A three-helix minibinder against an archaeal methylated-DNA--protein-cysteine methyltransferase

The binder covers a mostly helical surface of this DNA repair protein, where the target's first helix, a short helix farther along and the C-terminal tail come together. Leucine, isoleucine and valine form the middle of the patch, and charged residues line its rim. The structures are predictions, and every verdict on binding is computed from them rather than measured.

Target sequence: MGKLKYSTLKEITYTLLQLVPIGKVTTYKLLSEIVGKSPRLIGKVLAENKEIIVIPCHRVIKHSGDIGGYSLGIEFKKKLLEIEGLKICKIGNKLVVSKKNIVNLKEILELR

Starting binder: MAKFPLELIEKYFNGDLSASDLKKLFKETLDFLKKNNIDTKKKLVILKLFIAIAKDIDKKTYKEVKKEYEKIKKQ

Computed backbone of the complex, before any changes:
């Protein structure tokens, strides 16, 4: 049961990212809360993404607005986000987007 | 208020999702998607979540969800 659940975790996580539109981002925290797994495990799942053009792992940032790392490097992540219309500011050693760009995946998933 | 996709994911990872729970959640979700004006891309993403989980839980429901996914994708 536990071993097969990792591959399902990857598939669910990548599928959820399809709901994040161009010009918006989500967070490790929101993904972690949805699947009930640590943000560090979410980071590992995202780093294992082999389909970077189709699965937008670059749209996952820290809750603080810090864009964080990326499998192809932080400068590449910055460029991808800027192409999509996000404004990125350097604050100290961090690259930051406004938290207003964070979509709430929990709300998007709700059916009423 | 039913939170079908969130409830599905939460029950799966908590180990609380039976085959009957999965089928009930799928039927309720499908009924909701048919009765409401939900964006097609969102419908397909929700069904892909069911496919991923059903593959691990119940092969009969998995086949049923895939059939509905392909039906909507063709529209």
């Amino acid at each position: 049961m536990g071993k097969l659940k990792y591959s399902t975790l990857k598939e669910i996580t990548y599928t959820l990212l399809q709901l994040v539109p161009i010009g918006k981002v989500t967070t490790y925290k929101l993904l972690s809360e949805i699947v009930g797994k640590s943000p560090r495990l979410i980071g590992k799942v995202l780093a294992e993404n082999k389909e970077i053009i189709v699965i937008p792992c670059h749209r996952v940032i820290k809750h603080s607005g810090d864009i964080g790392g990326y499998s192809l490097g932080i400068e590449f992540k910055k460029k991808l986000l800027e192409i999509e219309g996000l404004k990125i500011c350097k604050i100290g050693n961090k690259l930051v987007v406004s938290k207003k760009n964070i979509v709430n995946l929990k709300e998007i998933l709700e059916l009423r | 208020m039913a939170k079908f996709p969130l409830e599905l994911i939460e029950k799966y990872f908590n180990g609380d999702l039976s085959a009957s729970d999965l089928k009930k959640l799928f039927k309720e979700t499908l009924d909701f998607l048919k009765k409401n004006n939900i964006d097609t891309k969102k419908k397909l993403v929700i069904l892909k979540l069911f496919i991923a989980i059903a593959k691990d839980i119940d092969k009969k429901t998995y086949k049923e969800v895939k059939k509905e996914y392909e039906k909507i994708k063709k529209q």

Each variant makes substitutions in the parent sequence, the best binder so far, and is compared with it. The parent changes only where stated.

The first variant carries F13L and I53F. Binder F13 lies against target L9, I12, V35 and K37, and binder I53 against I12. The outcome is a large predicted loss of binding. L13 reaches only target L4 and V35, while F53 meets L4 and I12. Moving the aromatic bulk probably spoils the fit around I12.

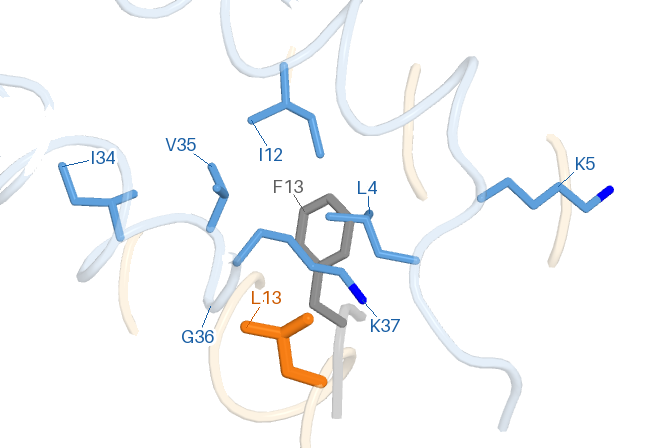
F13L near target L4, I12 and V35, with the old side chain gray, the new one orange and the target's residues blue. Each close-up shows one of several predicted models, with close polar atoms joined by dashes; the text counts only contacts that most of the models share.

F32L and K55I replace a ring resting on target L111 and R112 and a lysine grazing target E11. The pair is a probable wash. L32 keeps L111, and I55 makes no lasting contact, suggesting that neither the ring nor the charge is essential.

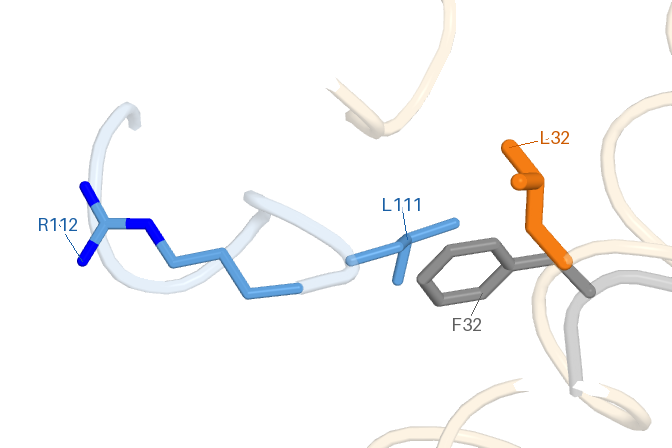
F32L beside target L111 and R112.

V45I and D56K alter a valine seated on target T15 and L19 and an aspartate brushing target L4, K5 and T8. The model says they greatly weaken the interface. I45 trades T15 for Q18, and binder K41 loses its hydrogen bond to the Q18 backbone. The extra carbon may crowd the site, and K56 may be repelled by target K5.

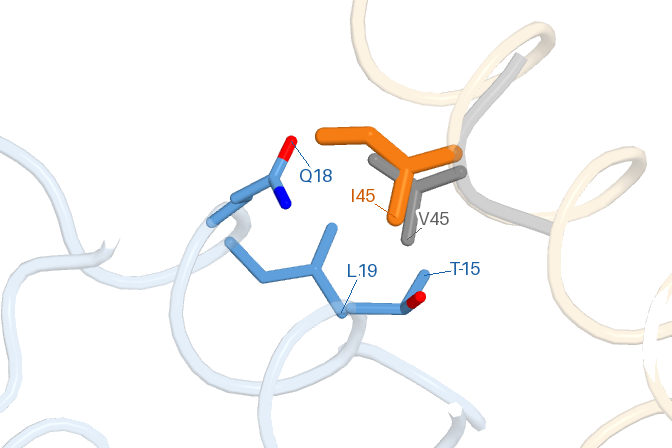
V45I with target T15, Q18 and L19.

A2F, P5L and Y12E come next. Binder A2 skims target L111, P5 rests on L109 and L111, and Y12 lies along K5 and T8, hydrogen bonding to T8. The outcome is a steep fall in predicted binding, with no reliable placement of the binder. Losing the tyrosine's broad face is one plausible cause.

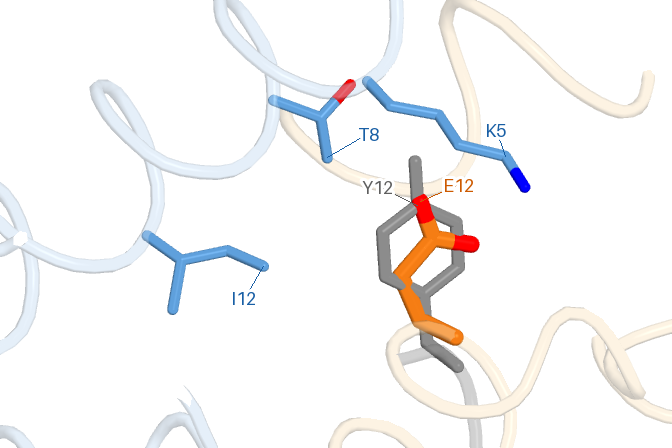
Y12E near target K5, T8 and I12.

Y12W, F32Y and L49Y enlarge the residues over target K5 and T8, over L111 and R112, and over I12, T15 and L16, respectively. Severe impairment is probable. The model cannot settle on a complex, perhaps because a rigid tyrosine is too large for the space that binder L49 fills.

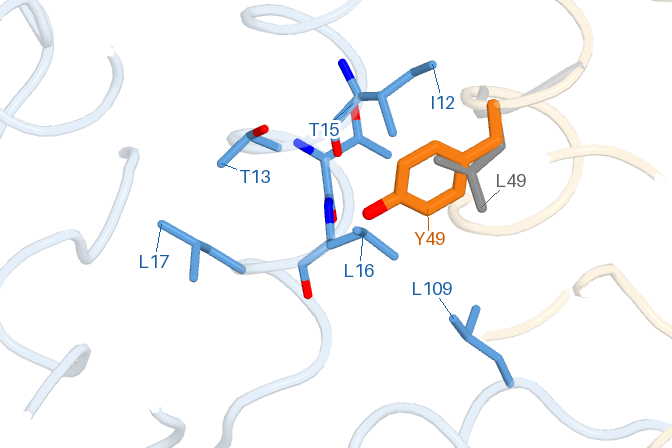
L49Y overlaid on the parent's pose, near target I12, T15 and L16.

V45E and L49I change neighbors on the binder's third helix, which together cover target I12, T15, L16 and L19. The model finds a far weaker interface and no dependable pose. A carboxylate against target L19 would shed water without gaining a charged partner, making V45E the likelier culprit.

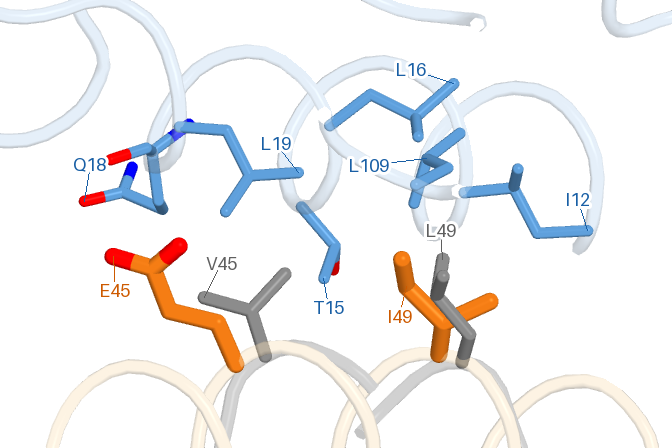
L49I and V45E overlaid on the parent's pose, along target I12, T15, L16 and L19.

K3H and F13D replace a lysine glancing off target E110 and the ring spanning target L9, I12, V35 and K37. The result is a predicted loss of binding. H3 leans on E110 and D13 forms a salt bridge with K37, but that ion pair apparently cannot repay the lost nonpolar packing.

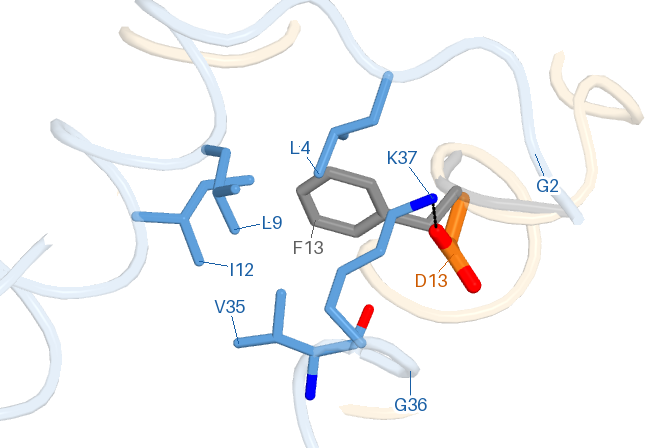
F13D among target L9, I12, V35 and K37.

I46M, L49M and I53L exchange hydrophobic residues that touch, in turn, target L111, the I12, T15 and L16 cluster, and I12. Marked impairment is likely. All three keep their partners and M46 adds L109, so their contacts do not explain the result. Binder F13 does lose target I12, hinting at a shifted fit.

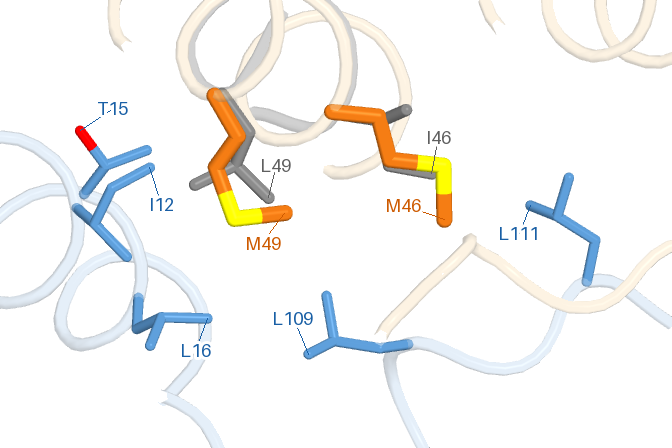
L49M and I46M with target I12, T15, L16, L109 and L111.

F13L, V45Y and L49Y shrink the residue between target I12 and V35 and enlarge the two flanking target T15. In the model, the interface weakens drastically and the binder has no clear position. Two tyrosines may hold the helices too far apart.

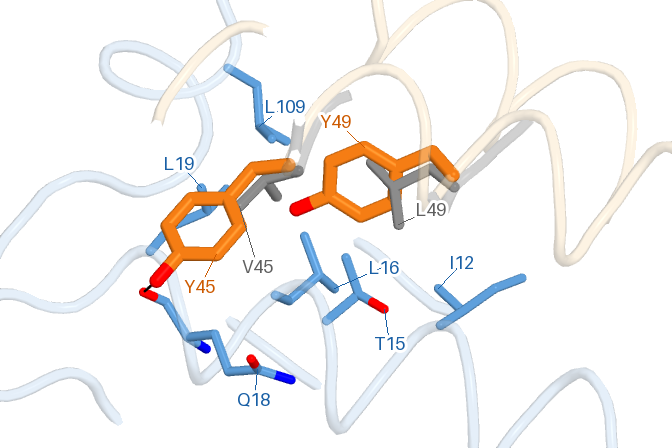
L49Y and V45Y near target T15, L16 and L19.

M1Q and E10A affect a methionine with no lasting target contact and a glutamate just reaching target I34. The outcome is a predicted gain in binding, and this variant becomes the parent sequence. Q1 brushes target E110, L111 and R112, while A10 stands clear. Such light contacts leave the gain unexplained.

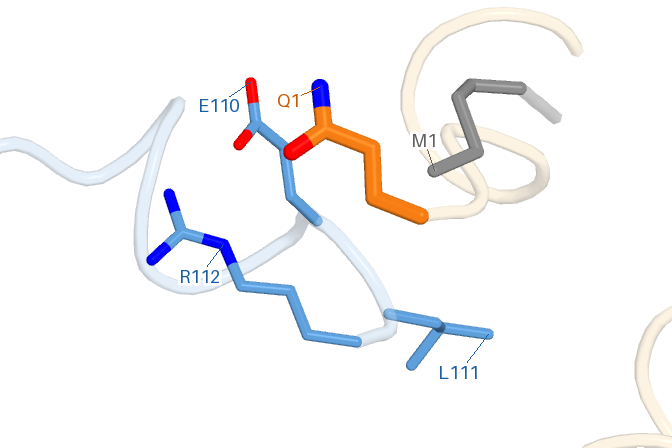
M1Q beside target E110, L111 and R112, with the old binder overlaid on the new pose.

Y12E, F13I and L49F remove the tyrosine bonded to target T8 and the ring between target I12 and V35, and replace the leucine on target I12, T15 and L16. The forecast is severe impairment, with no trustworthy pose. Stripping both rings from the binder's first helix may leave too little to hold it.

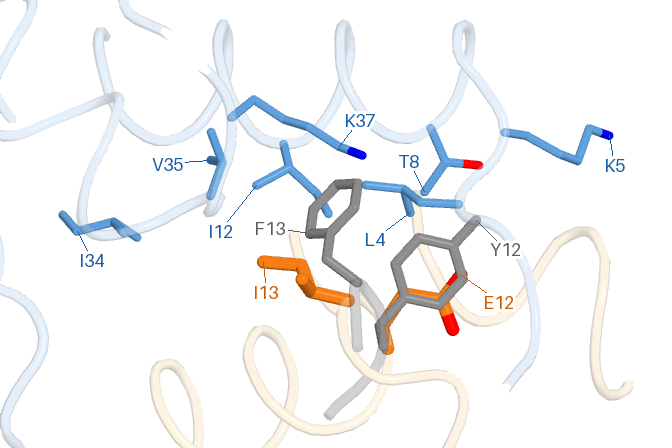
F13I and Y12E near target T8, I12 and V35.

A2S, P5V and F32D all face the target's tail. Binder A2 shares a backbone hydrogen bond with target L111, P5 meets L109 and L111, and F32 covers L111 and R112. The model says they strengthen the interface, and they join the parent sequence. S2 touches the tail only lightly, V5 keeps L109, and D32 keeps L111. Binder N36 and I38 now close around L111, with N36 bonding to its backbone. This reseating may outweigh the polar contacts lost at target E110, though no single substitution can be credited.

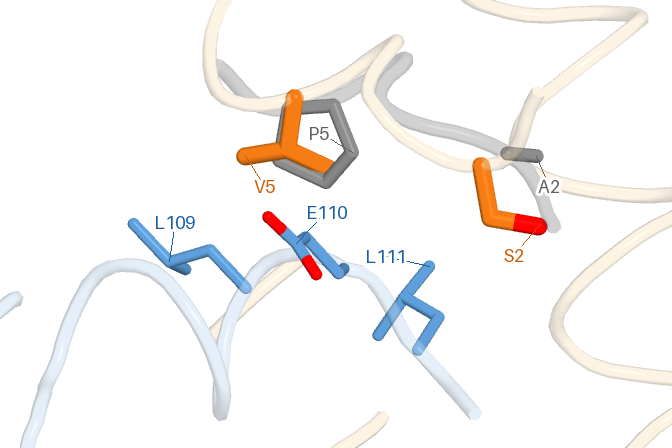
A2S and P5V with target L109, E110 and L111.

A10H and A52L enlarge one alanine that now grazes target I34 and another lying on target E11 and I12. The outcome is no real change in predicted binding. H10 bonds to the target backbone at E33 and I34, and L52 keeps the alanine's partners. Binder Y12 loses its bond to target T8, which may cancel any benefit.

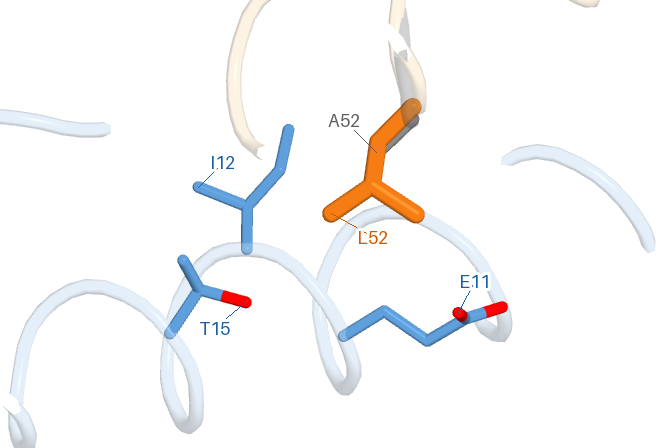
A52L beside target E11, I12 and T15.

L6F, I9T and F13Y rework the binder's first helix, where L6 contacts target I34, K106 and L109, I9 contacts I34 and V35, and F13 spans L9, I12, V35 and K37. Heavy impairment is probable. F6 retains only I34, and Y13 withdraws from L9 and I12. A hydrogen bond from T9 to the I34 backbone seems a poor exchange for that packing.

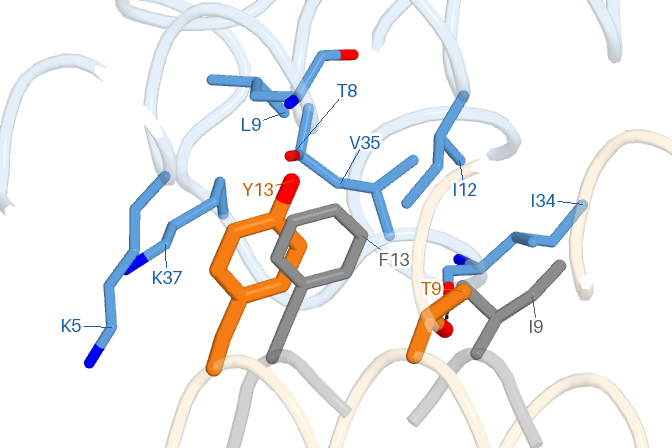
F13Y and I9T near target L9, I12, I34 and V35.

S2A, D32G and L49I change two residues touching target L111 and the leucine on target I12, T15 and L16. The model leaves the interface about as strong as before. A2 regains its backbone bond to L111, G32 only skims that residue, and I49 keeps just L16. Gains at the tail may offset the thinner packing. Tolerance of L49I here also strengthens the suspicion against V45E.

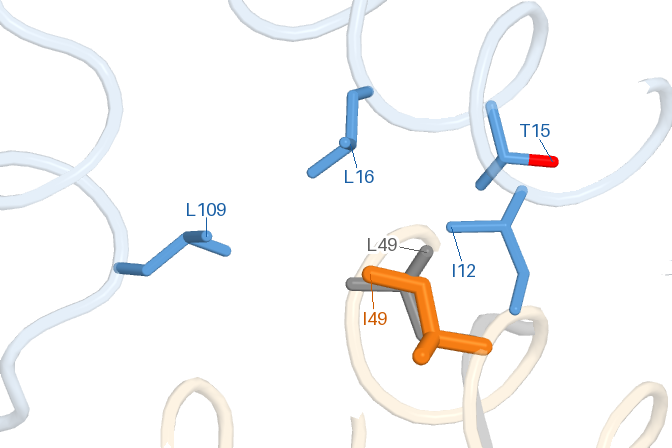
L49I with target I12, T15 and L16.

K3S and N14K replace a lysine resting on target E110 and an asparagine with no lasting target contact. Predicted binding is essentially unchanged. S3 stays against E110 and bonds to the target's L109 backbone, while K14 remains unengaged. Position 3 appears not to need a positive charge.

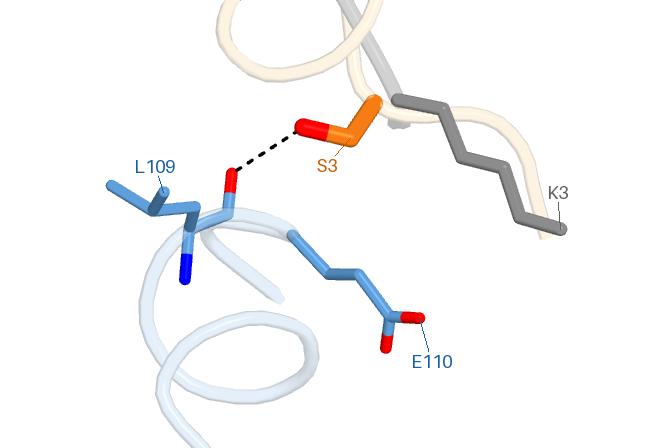
K3S beside target L109 and E110.

K3H, V5W and I53W put rings in place of residues touching target E110, L109 and I12, respectively. The expected effect is severe impairment, and the model offers no credible complex. Either tryptophan could be too bulky for a site occupied by a compact branched side chain.

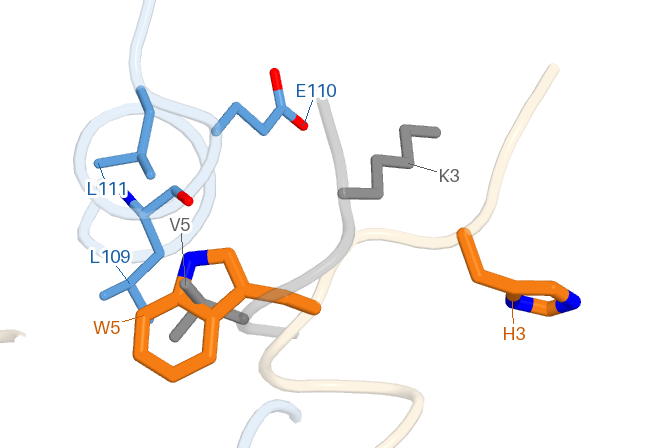
V5W and K3H overlaid on the parent's pose, near target L109, E110 and L111.

F13L and K55E change the ring on target L9, I12, V35 and K37 and the lysine grazing target E11. The model says they weaken the interface. L13 keeps the nonpolar partners but misses K37, and E55 makes no lasting contact. Leucine may underfill the site, and glutamate may be repelled by E11.

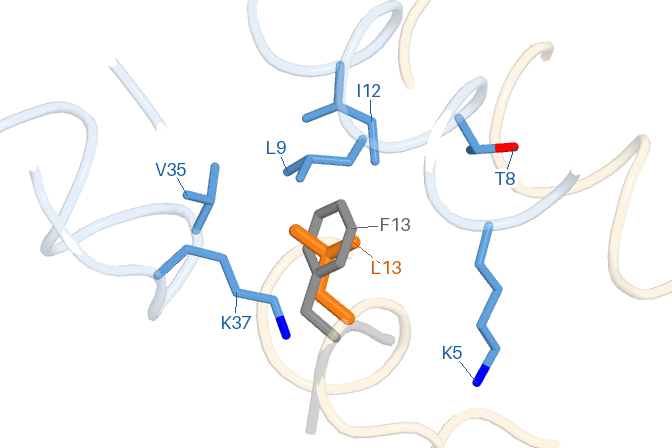
F13L among target L9, I12, V35 and K37.

The best design overall is the parent sequence carrying M1Q, A2S, P5V, E10A and F32D. Its complex is confidently modelled, and it is predicted to bind better than the starting binder.

Best design: QSKFVLELIAKYFNGDLSASDLKKLFKETLDDLKKNNIDTKKKLVILKLFIAIAKDIDKKTYKEVKKEYEKIKKQ

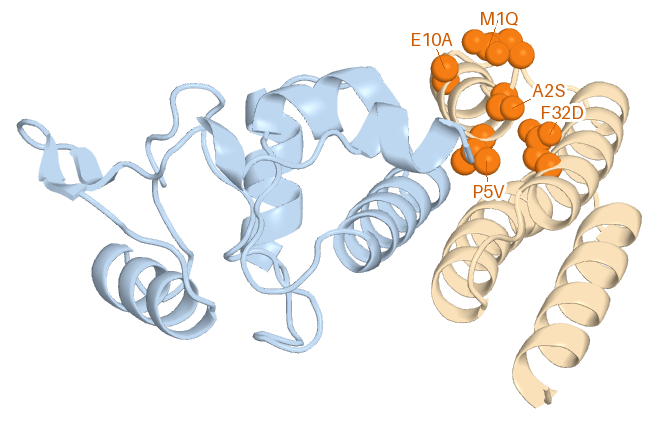
The whole final complex, with the target pale blue, the binder pale orange and the side chains that differ from the start as orange spheres.

The predictions favor a closely fitted nonpolar center, although the substitutions always come in groups and the needs of single positions are inferred. Binder position 13 prefers phenylalanine between target L9, I12, V35 and K37, and position 12 prefers tyrosine against K5 and T8. Binder L6 and I9 cover target I34 and its neighbors. Along the target's first helix, the models favor valine at binder position 45, leucine or possibly isoleucine at 49, and isoleucine at 53. Every variant altering position 12, 13, 45 or 53 is predicted to bind less well.

The rim is more permissive, and both predicted improvements arise there. Target L111 is held by binder L33, N36, I38 and I46, leaving position 32 free to be small or polar. The predictions argue against large rings at binder positions 45, 49 and 53, against acids at 12, 13 and 45, and against giving up central nonpolar packing for a hydrogen bond or salt bridge.